The binder covers a patch made of two helical regions, a few strands and the loops around them. Many side chains there are nonpolar or aromatic, while one helical region carries a cluster of charges. This surface belongs to the target, a HIT domain-containing protein from Planctomycetota.

Target sequence: MAEADCPLCQAIAAGYAADTLVWEFPHSLAILGPWQYYHGYCVLISKTHARELNRLPAKVRRDYLEEMSVLADAVESAFAPRKLNIESLGNVVPHLHWHLFPRYETDADHLKAVWLALDAAERDPARKTALQTGLTPREVTIARLQAALRERIGS

Starting binder sequence: MSKKSSKRREKKAREFYREKDKLIKALAKAERKLAASGNNDPNSPESKEVAYLKQKIAKFVAEFLIMQ

This is the structural model for those sequences.
Amino acid sequence: MAEADCPLCQAIAAGYAADTLVWEFPHSLAILGPWQYYHGYCVLISKTHARELNRLPAKVRRDYLEEMSVLADAVESAFAPRKLNIESLGNVVPHLHWHLFPRYETDADHLKAVWLALDAAERDPARKTALQTGLTPREVTIARLQAALRERIGS
Amino acid sequence: MSKKSSKRREKKAREFYREKDKLIKALAKAERKLAASGNNDPNSPESKEVAYLKQKIAKFVAEFLIMQ
């Protein structure tokens, strides 16, 4: 897919509003995801238009992976999830990005892949709305992540 | 995952790209209108339409990523 037609490249160029942008790293952008039933769900988007991790120059790849680890640390520090599900997919939008889904024991399905619940919600509007609605305002969640990131990065 | 489920996902992917392209074309049109207006006020109707479409594109793409 050409960079000019890439939805993620186009979204980066359009820019993320304050209710979405969490942090800009040297090689990636961290945004707050739409499915805030999974409190603190983030997407980390590569600034480099590349399909696969192994296609990145070695230094860029190492820094990109480190940025993912730093974001994971911030999510863990801010929200104390039972587990993080960190996933690299991209079958429809083949531009590198990570899903960071925090999993909590308060979710009865926390031992199952998130995608099972999200796929089921496509056929159930009330369930879809419930999964998109968090208990915490997006601005508060972003501020907590930013505070945790400042502590780890020193900015 | 069945062949029917795979075909359904392919259709949704085509619909996603079609709608994204519509939004991109709308943004390009709004940007031309803003440029032609010569208006530098960020609160003008032309400036607000561009900002609205940019935000809409970014949110539309983010919501789709979960289907992967």
């Amino acid at each position: 897919m050409a960079e000019a037609d890439c939805p993620l490249c186009q979204a980066i160029a359009a820019g993320y509003a304050a209710d979405t942008l969490v942090w800009e790293f040297p090689h990636s952008l961290a945004i707050l995801g739409p499915w805030q039933y999974y409190h603190g769900y983030c997407v980390l988007i590569s600034k480099t238009h590349a399909r696969e991790l192994n296609r990145l120059p070695a230094k860029v790849r190492r820094d990109y992976l480190e940025e993912m680890s730093v974001l994971a640390d911030a999510v863990e520090s801010a929200f104390a999830p039972r587990k993080l599900n960190i996933e690299s997919l991209g079958n429809v939008v083949p531009h590198l990005h990570w899903h960071l889904f925090p999993r909590y024991e308060t979710d009865a399905d926390h031992l199952k892949a998130v995608w099972l619940a999200l796929d089921a919600a496509e056929r159930d509007p009330a369930r879809k709305t419930a999964l998109q609605t968090g208990l915490t305002p997006r601005e508060v969640t972003i501020a907590r992540l930013q505070a945790a990131l400042r502590e780890r990065i020193g900015s | 995952m069945s062949k029917k489920s795979s075909k359904r996902r392919e259709k949704k992917a085509r619909e996603f790209y079609r709608e994204k392209d519509k939004l991109i074309k709308a943004l390009a049109k709004a940007e031309r209108k803003l440029a032609a207006s010569g208006n530098n006020d960020p609160n003008s109707p032309e400036s607000k339409e561009v900002a609205y479409l940019k935000q809409k594109i970014a949110k539309f793409v983010a919501e789709f990523l979960i289907m992967q």

The 68-residue minibinder meets the target mainly through two helices. Every structure and outcome here is computed, and none comes from a measurement. Each design applies one or more swaps to the working design, meaning the best so far.

## Design 1

Problem: What does K25R, in the binder's first helix, do to binding?

Solution: The swap is predicted to be harmless but no help. Neither lysine nor arginine keeps a lasting contact with the target, and the charge is conserved. A salt bridge appears between binder K12 and target E122, without evident benefit. The working design keeps K25.

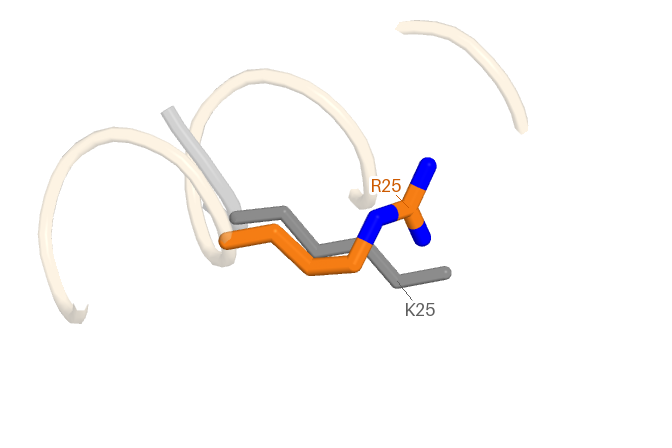
K25R has no target residue near enough to draw; close-ups show the old side chain in gray, the new in orange and target residues in blue. Throughout, dashed lines are the polar contacts of just the one model drawn; the text goes by what most predictions agree on, which may be fewer bonds.

## Design 2

Problem: A62D puts a negative charge on the second helix. How does it fare?

Solution: Predicted binding is essentially unchanged. Aspartate, like alanine, only grazes the target's I31 and P34, which suggests that it finds room but no useful partner. The swap is not kept.

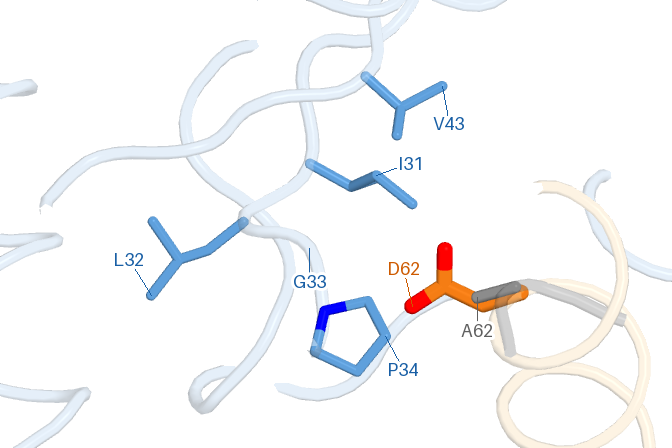
A62D with target I31, P34 and V43.

## Design 3

Problem: What follows from combining Q55N and L65Y in the second helix with Q68E at the binder's end?

Solution: Together they are predicted to diminish binding and are dropped. Each position keeps its target neighbors: A17 for 55; L8, V93 and H97 for 65; and V92 for 68. The contacts therefore do not explain the loss. Tyrosine's bulk or glutamate's charge may suit these largely nonpolar surroundings poorly, but neither is tested alone.

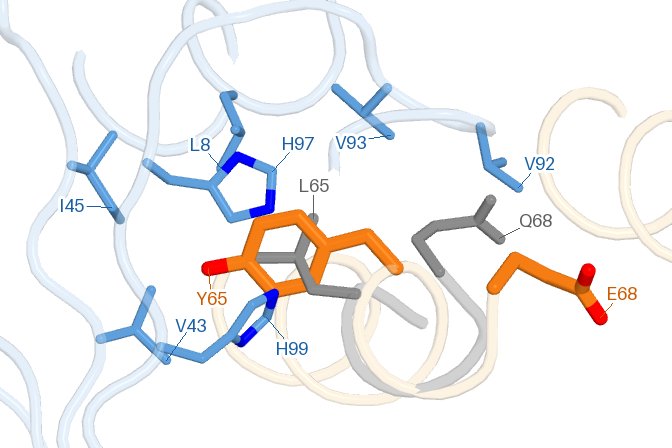
L65Y and Q68E with target L8, V92, V93 and H97.

## Design 4

Problem: E63Y trades an acid for an aromatic ring in the second helix. What is the effect?

Solution: The calculation has no real preference. Glutamate skims the target's P34 and W35, whereas tyrosine rests against W35 and Q132. Fuller contact at this position brings no predicted gain, and E63 stays.

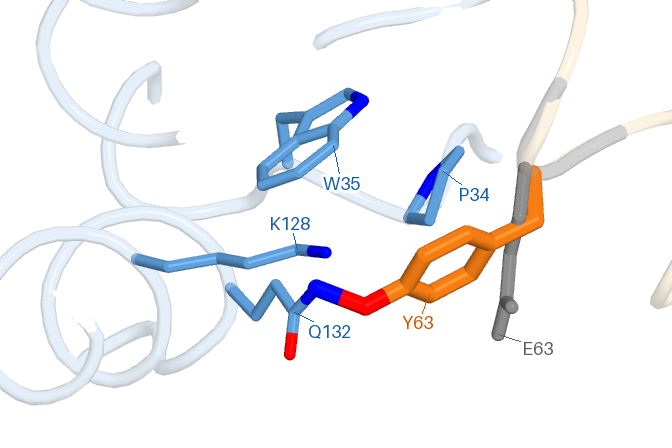
E63Y with target P34, W35, K128 and Q132.

## Design 5

Problem: How does binding respond to I66L, near the end of the second helix?

Solution: This design is expected to be a much weaker binder, so I66 stays. Isoleucine lies against the target's W35, Y41 and L118. Leucine keeps W35 and L118 but exchanges Y41 for H99 and F101, while binder F64 loses target V92. The two side chains are equal in size and differ in branching, so the position seems sensitive to shape.

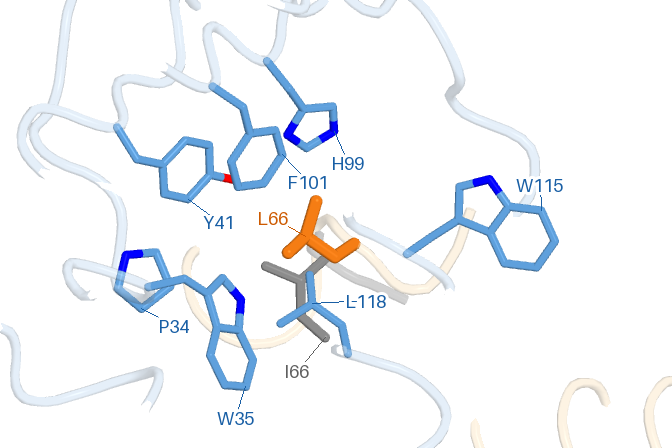
I66L among target W35, Y41, H99, F101 and L118.

## Design 6

Problem: V61A shortens a side chain in the second helix. What happens?

Solution: The swap is strongly disfavored by the calculation and is discarded. Valine sits against the target's P7 and A11, but with alanine the binder cannot be placed reliably, leaving no new contacts to read. Valine's two methyl groups probably fill an important nonpolar space.

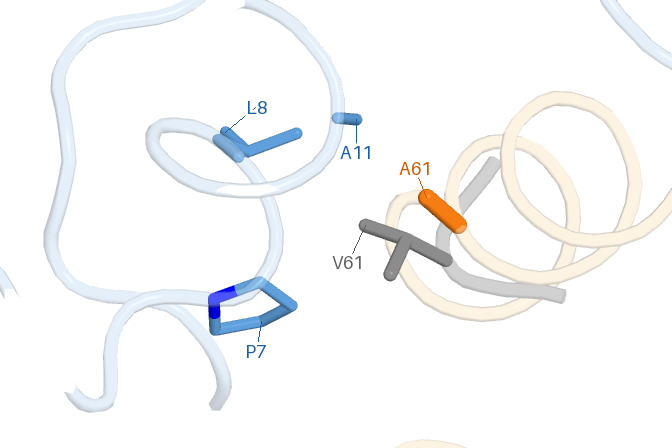
V61A with target P7, L8 and A11.

## Design 7

Problem: What do V61L, A62K and M67H, all in the second helix, do together?

Solution: They are predicted to be very harmful, and none is kept. Beforehand, binder V61 meets target P7 and A11, A62 brushes target I31 and P34, and M67 leans on target E122. Afterward, no dependable binding arrangement emerges. Crowding by the larger residues at 61 and 62 is plausible, but the three effects cannot be separated.

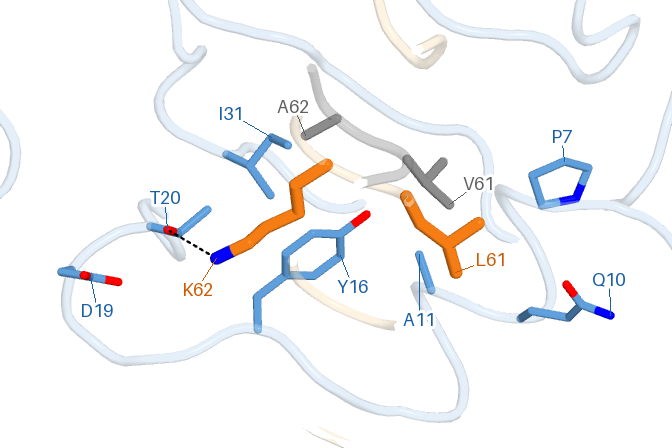
V61L and A62K with target P7, A11, Y16 and I31.

## Design 8

Problem: I24M in the first helix joins Q55S and M67S in the second. What is the result?

Solution: The set is predicted to diminish binding sharply and is left behind. The original residues touch the target's Q10, A17 and E122, respectively, and the new binder's position is too uncertain to describe. Two short serines could remove useful contact surface, though this design cannot single out a cause.

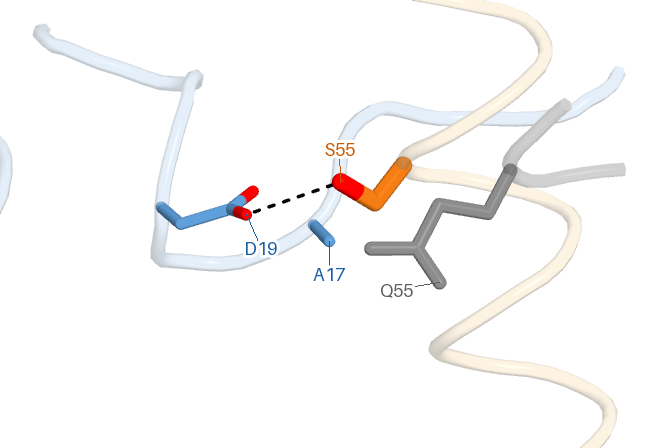
Q55S with target A17 and D19.

## Design 9

Problem: L65Q places an amide in the second helix. How does it compare with leucine?

Solution: A far weaker binder is expected, and L65 remains. Leucine nestles among the target's L8, V93 and H97, whereas glutamine yields no trustworthy complex. A likely reason is the cost of taking a polar amide out of water into a mostly nonpolar site.

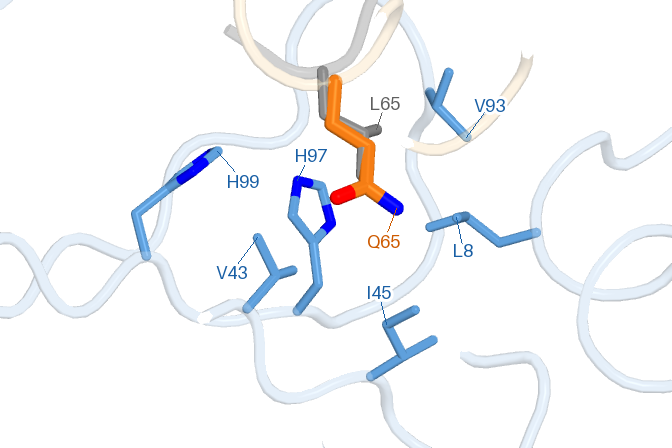
L65Q with target L8, V43, V93 and H97.

## Design 10

Problem: What if L65Q comes with F64M beside it and K20D in the first helix?

Solution: The trio is disfavored by the calculation and is not adopted. Binder K20 hydrogen-bonds to the target's Q10 and D5 backbone, while aspartate retains only a contact with P7. Binder M64 lacks phenylalanine's contact with target V92, and Q65 only brushes its neighbors. Binder A13 also loses V92. Any of these losses could matter, and they do not explain why the predicted penalty is smaller than for L65Q alone.

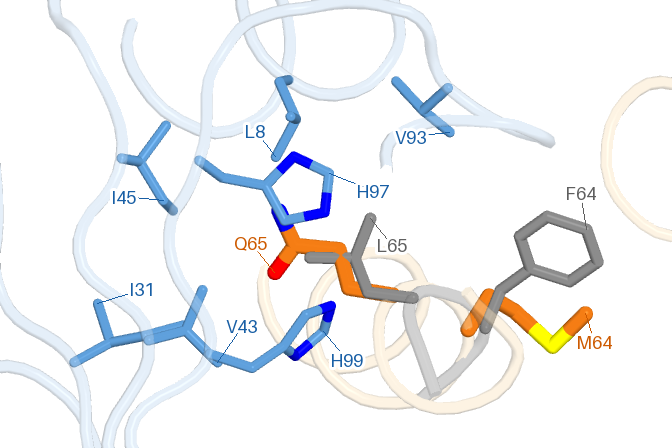
L65Q and F64M with target L8, I31, V93 and H97.

## Design 11

Problem: I66P brings proline to the end of the second helix. What does that do?

Solution: It is predicted to boost binding and enters the working design. Proline keeps isoleucine's contacts with target W35 and Y41 and meets W115 in place of L118. Binder Q68 gains a contact with target G90 and a hydrogen bond to the target's V93 backbone.

Proline often sits well against aromatic rings, and it has little helix to disrupt so near the chain's end. Its compact, rigid ring may position the binder's tail in a way that isoleucine and leucine do not.

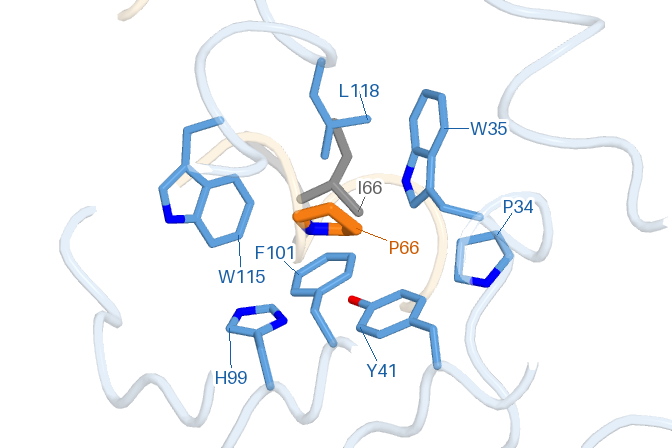
I66P among target W35, Y41, W115 and L118.

## Design 12

Problem: With P66 in place, how does K20H in the first helix fare?

Solution: The swap is predicted to be harmful, so K20 stays. Histidine preserves the contact with target P7 and the hydrogen bond to target Q10, but loses the bond to the target's D5 backbone. Binder V61 also parts from target A11. Lysine's reach and positive charge may be what that backbone needs, consistent with aspartate losing the same bond.

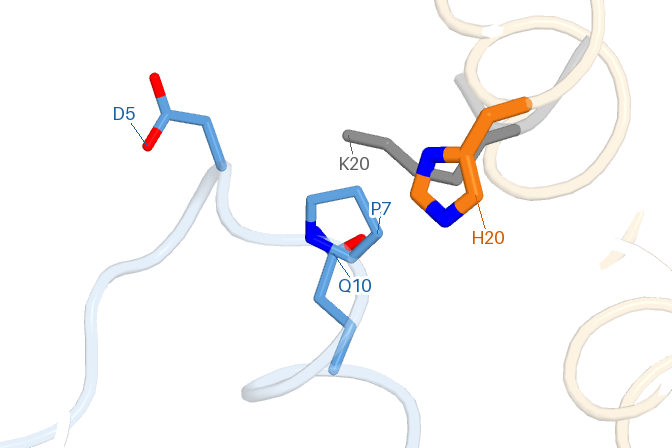
K20H with target D5, P7 and Q10.

## Design 13

Problem: What is the combined effect of A58V, A62T and E63D in the second helix?

Solution: The combination is favored by the calculation, and all three swaps join the working design. Where alanine 58 touches only target Y16, valine also reaches A11 and A14. Threonine 62 turns a glancing contact with target I31 into a firm one and hydrogen-bonds to Y16. Aspartate 63 draws back from target P34. Elsewhere, binder M67 gains target W35, and binder R8 loses a salt bridge to target D119.

Better filling around Y16 is a reasonable explanation, although no swap can be credited individually.

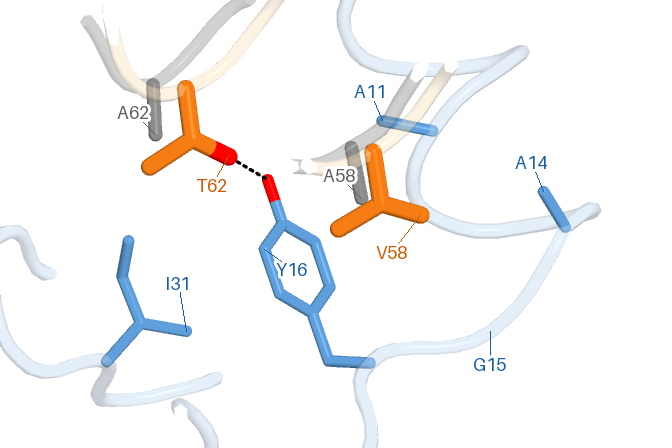
A58V and A62T with target A11, A14, Y16 and I31.

## Design 14

Problem: Y17I alters the first helix, V61F the second and Q68N the tail. What is the outcome?

Solution: The calculation heavily disfavors this design, and it is set aside. In the working design, Y17 touches target M1, P7 and V92 and hydrogen-bonds to the V92 backbone. Binder V61 fits against target P7, L8 and A11, while Q68 hydrogen-bonds to target H97 and the backbones of V92 and V93.

The new binder has no reliable placement. Isoleucine lacks tyrosine's hydroxyl, phenylalanine may be too large and asparagine may be too short, so each could contribute.

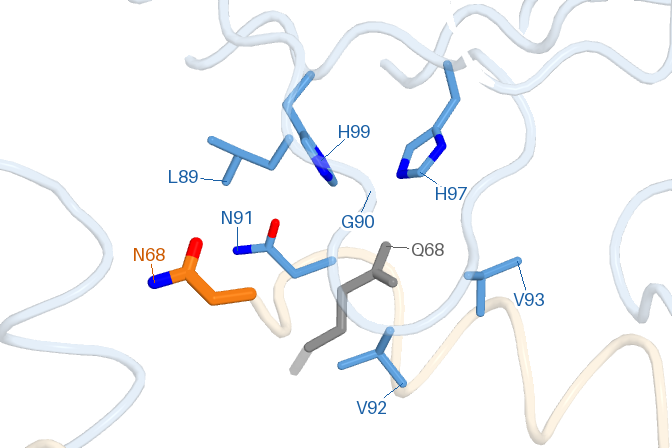
Q68N with target G90, V92, V93 and H97.

## Design 15

Problem: A13L enlarges a nonpolar side chain in the first helix. How does binding change?

Solution: The design is expected to be a weaker binder, and A13 is retained. Both residues touch target V92, but with leucine, binder Y17 loses its packing there, and binder F16 and F64 lose target V93. Binder Q68 does gain target W115. The larger side chain may hold the binder's aromatic rings away from the target loop.

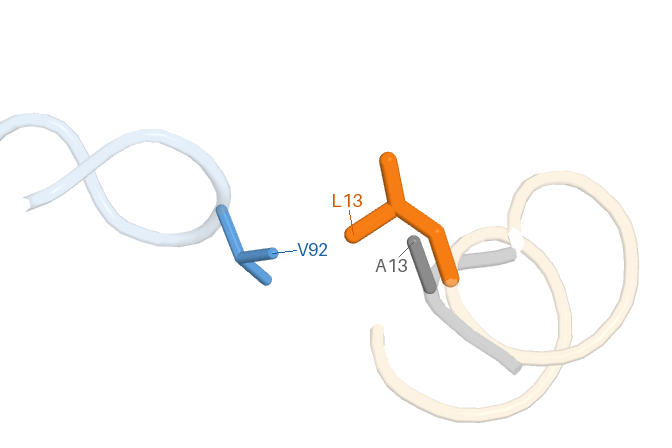
A13L beside target V92.

## Design 16

Problem: What does I24M, in the first helix, do on its own?

Solution: It is predicted to be harmless, with no gain, so I24 stays. Methionine lies against target Q10 just as isoleucine does. This hints that the serines mattered more in design 8, although the working design has changed since then.

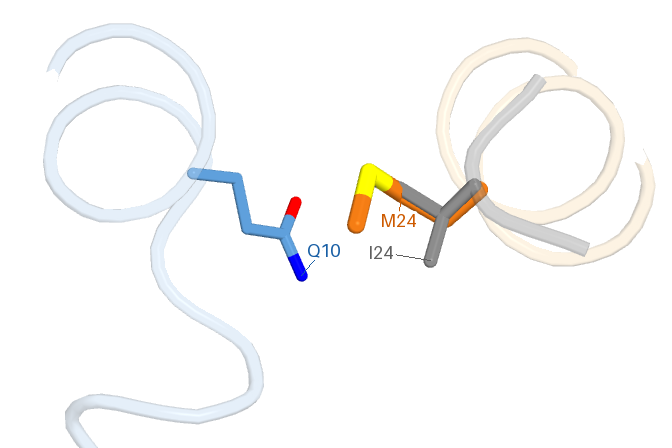
I24M beside target Q10.

## What the target wants

The best overall is design 13, which carries A58V, A62T, E63D and I66P. It is expected to be a much stronger binder than the starting design, and its interface is predicted with confidence.

Final binder sequence: MSKKSSKRREKKAREFYREKDKLIKALAKAERKLAASGNNDPNSPESKEVAYLKQKIVKFVTDFLPMQ

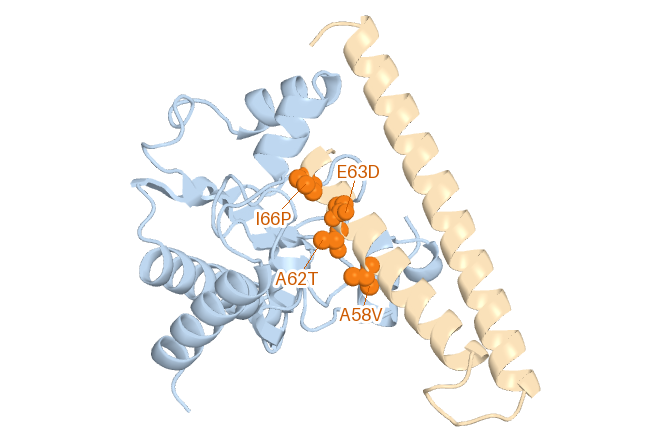
The whole final complex, with the target in pale blue, the binder in pale orange and side chains that differ from the start as orange spheres.

The predictions favor a closely fitted nonpolar center on the binder's second helix: valine at 61 against target P7, L8 and A11, leucine at 65 against target L8, V93 and H97, and proline at 66 beside target W35. They also favor V58, T62 and D63 as a set, with the first two meeting target Y16.

Around this center, the favored design keeps a small alanine at 13 and aromatic rings at 16, 17 and 64 against the target's V92 and V93 loop. Binder Y17 and Q68 hydrogen-bond to that loop's backbone, and the long lysine at 20 bonds to target D5 and Q10. The single swaps tried at binder positions 24, 25 and 63 make little predicted difference.

The predictions argue against alanine at 61, glutamine at 65, leucine at 13 or 66, and histidine at 20. On this surface, they appear to reward a side chain's shape and reach more than added bulk alone.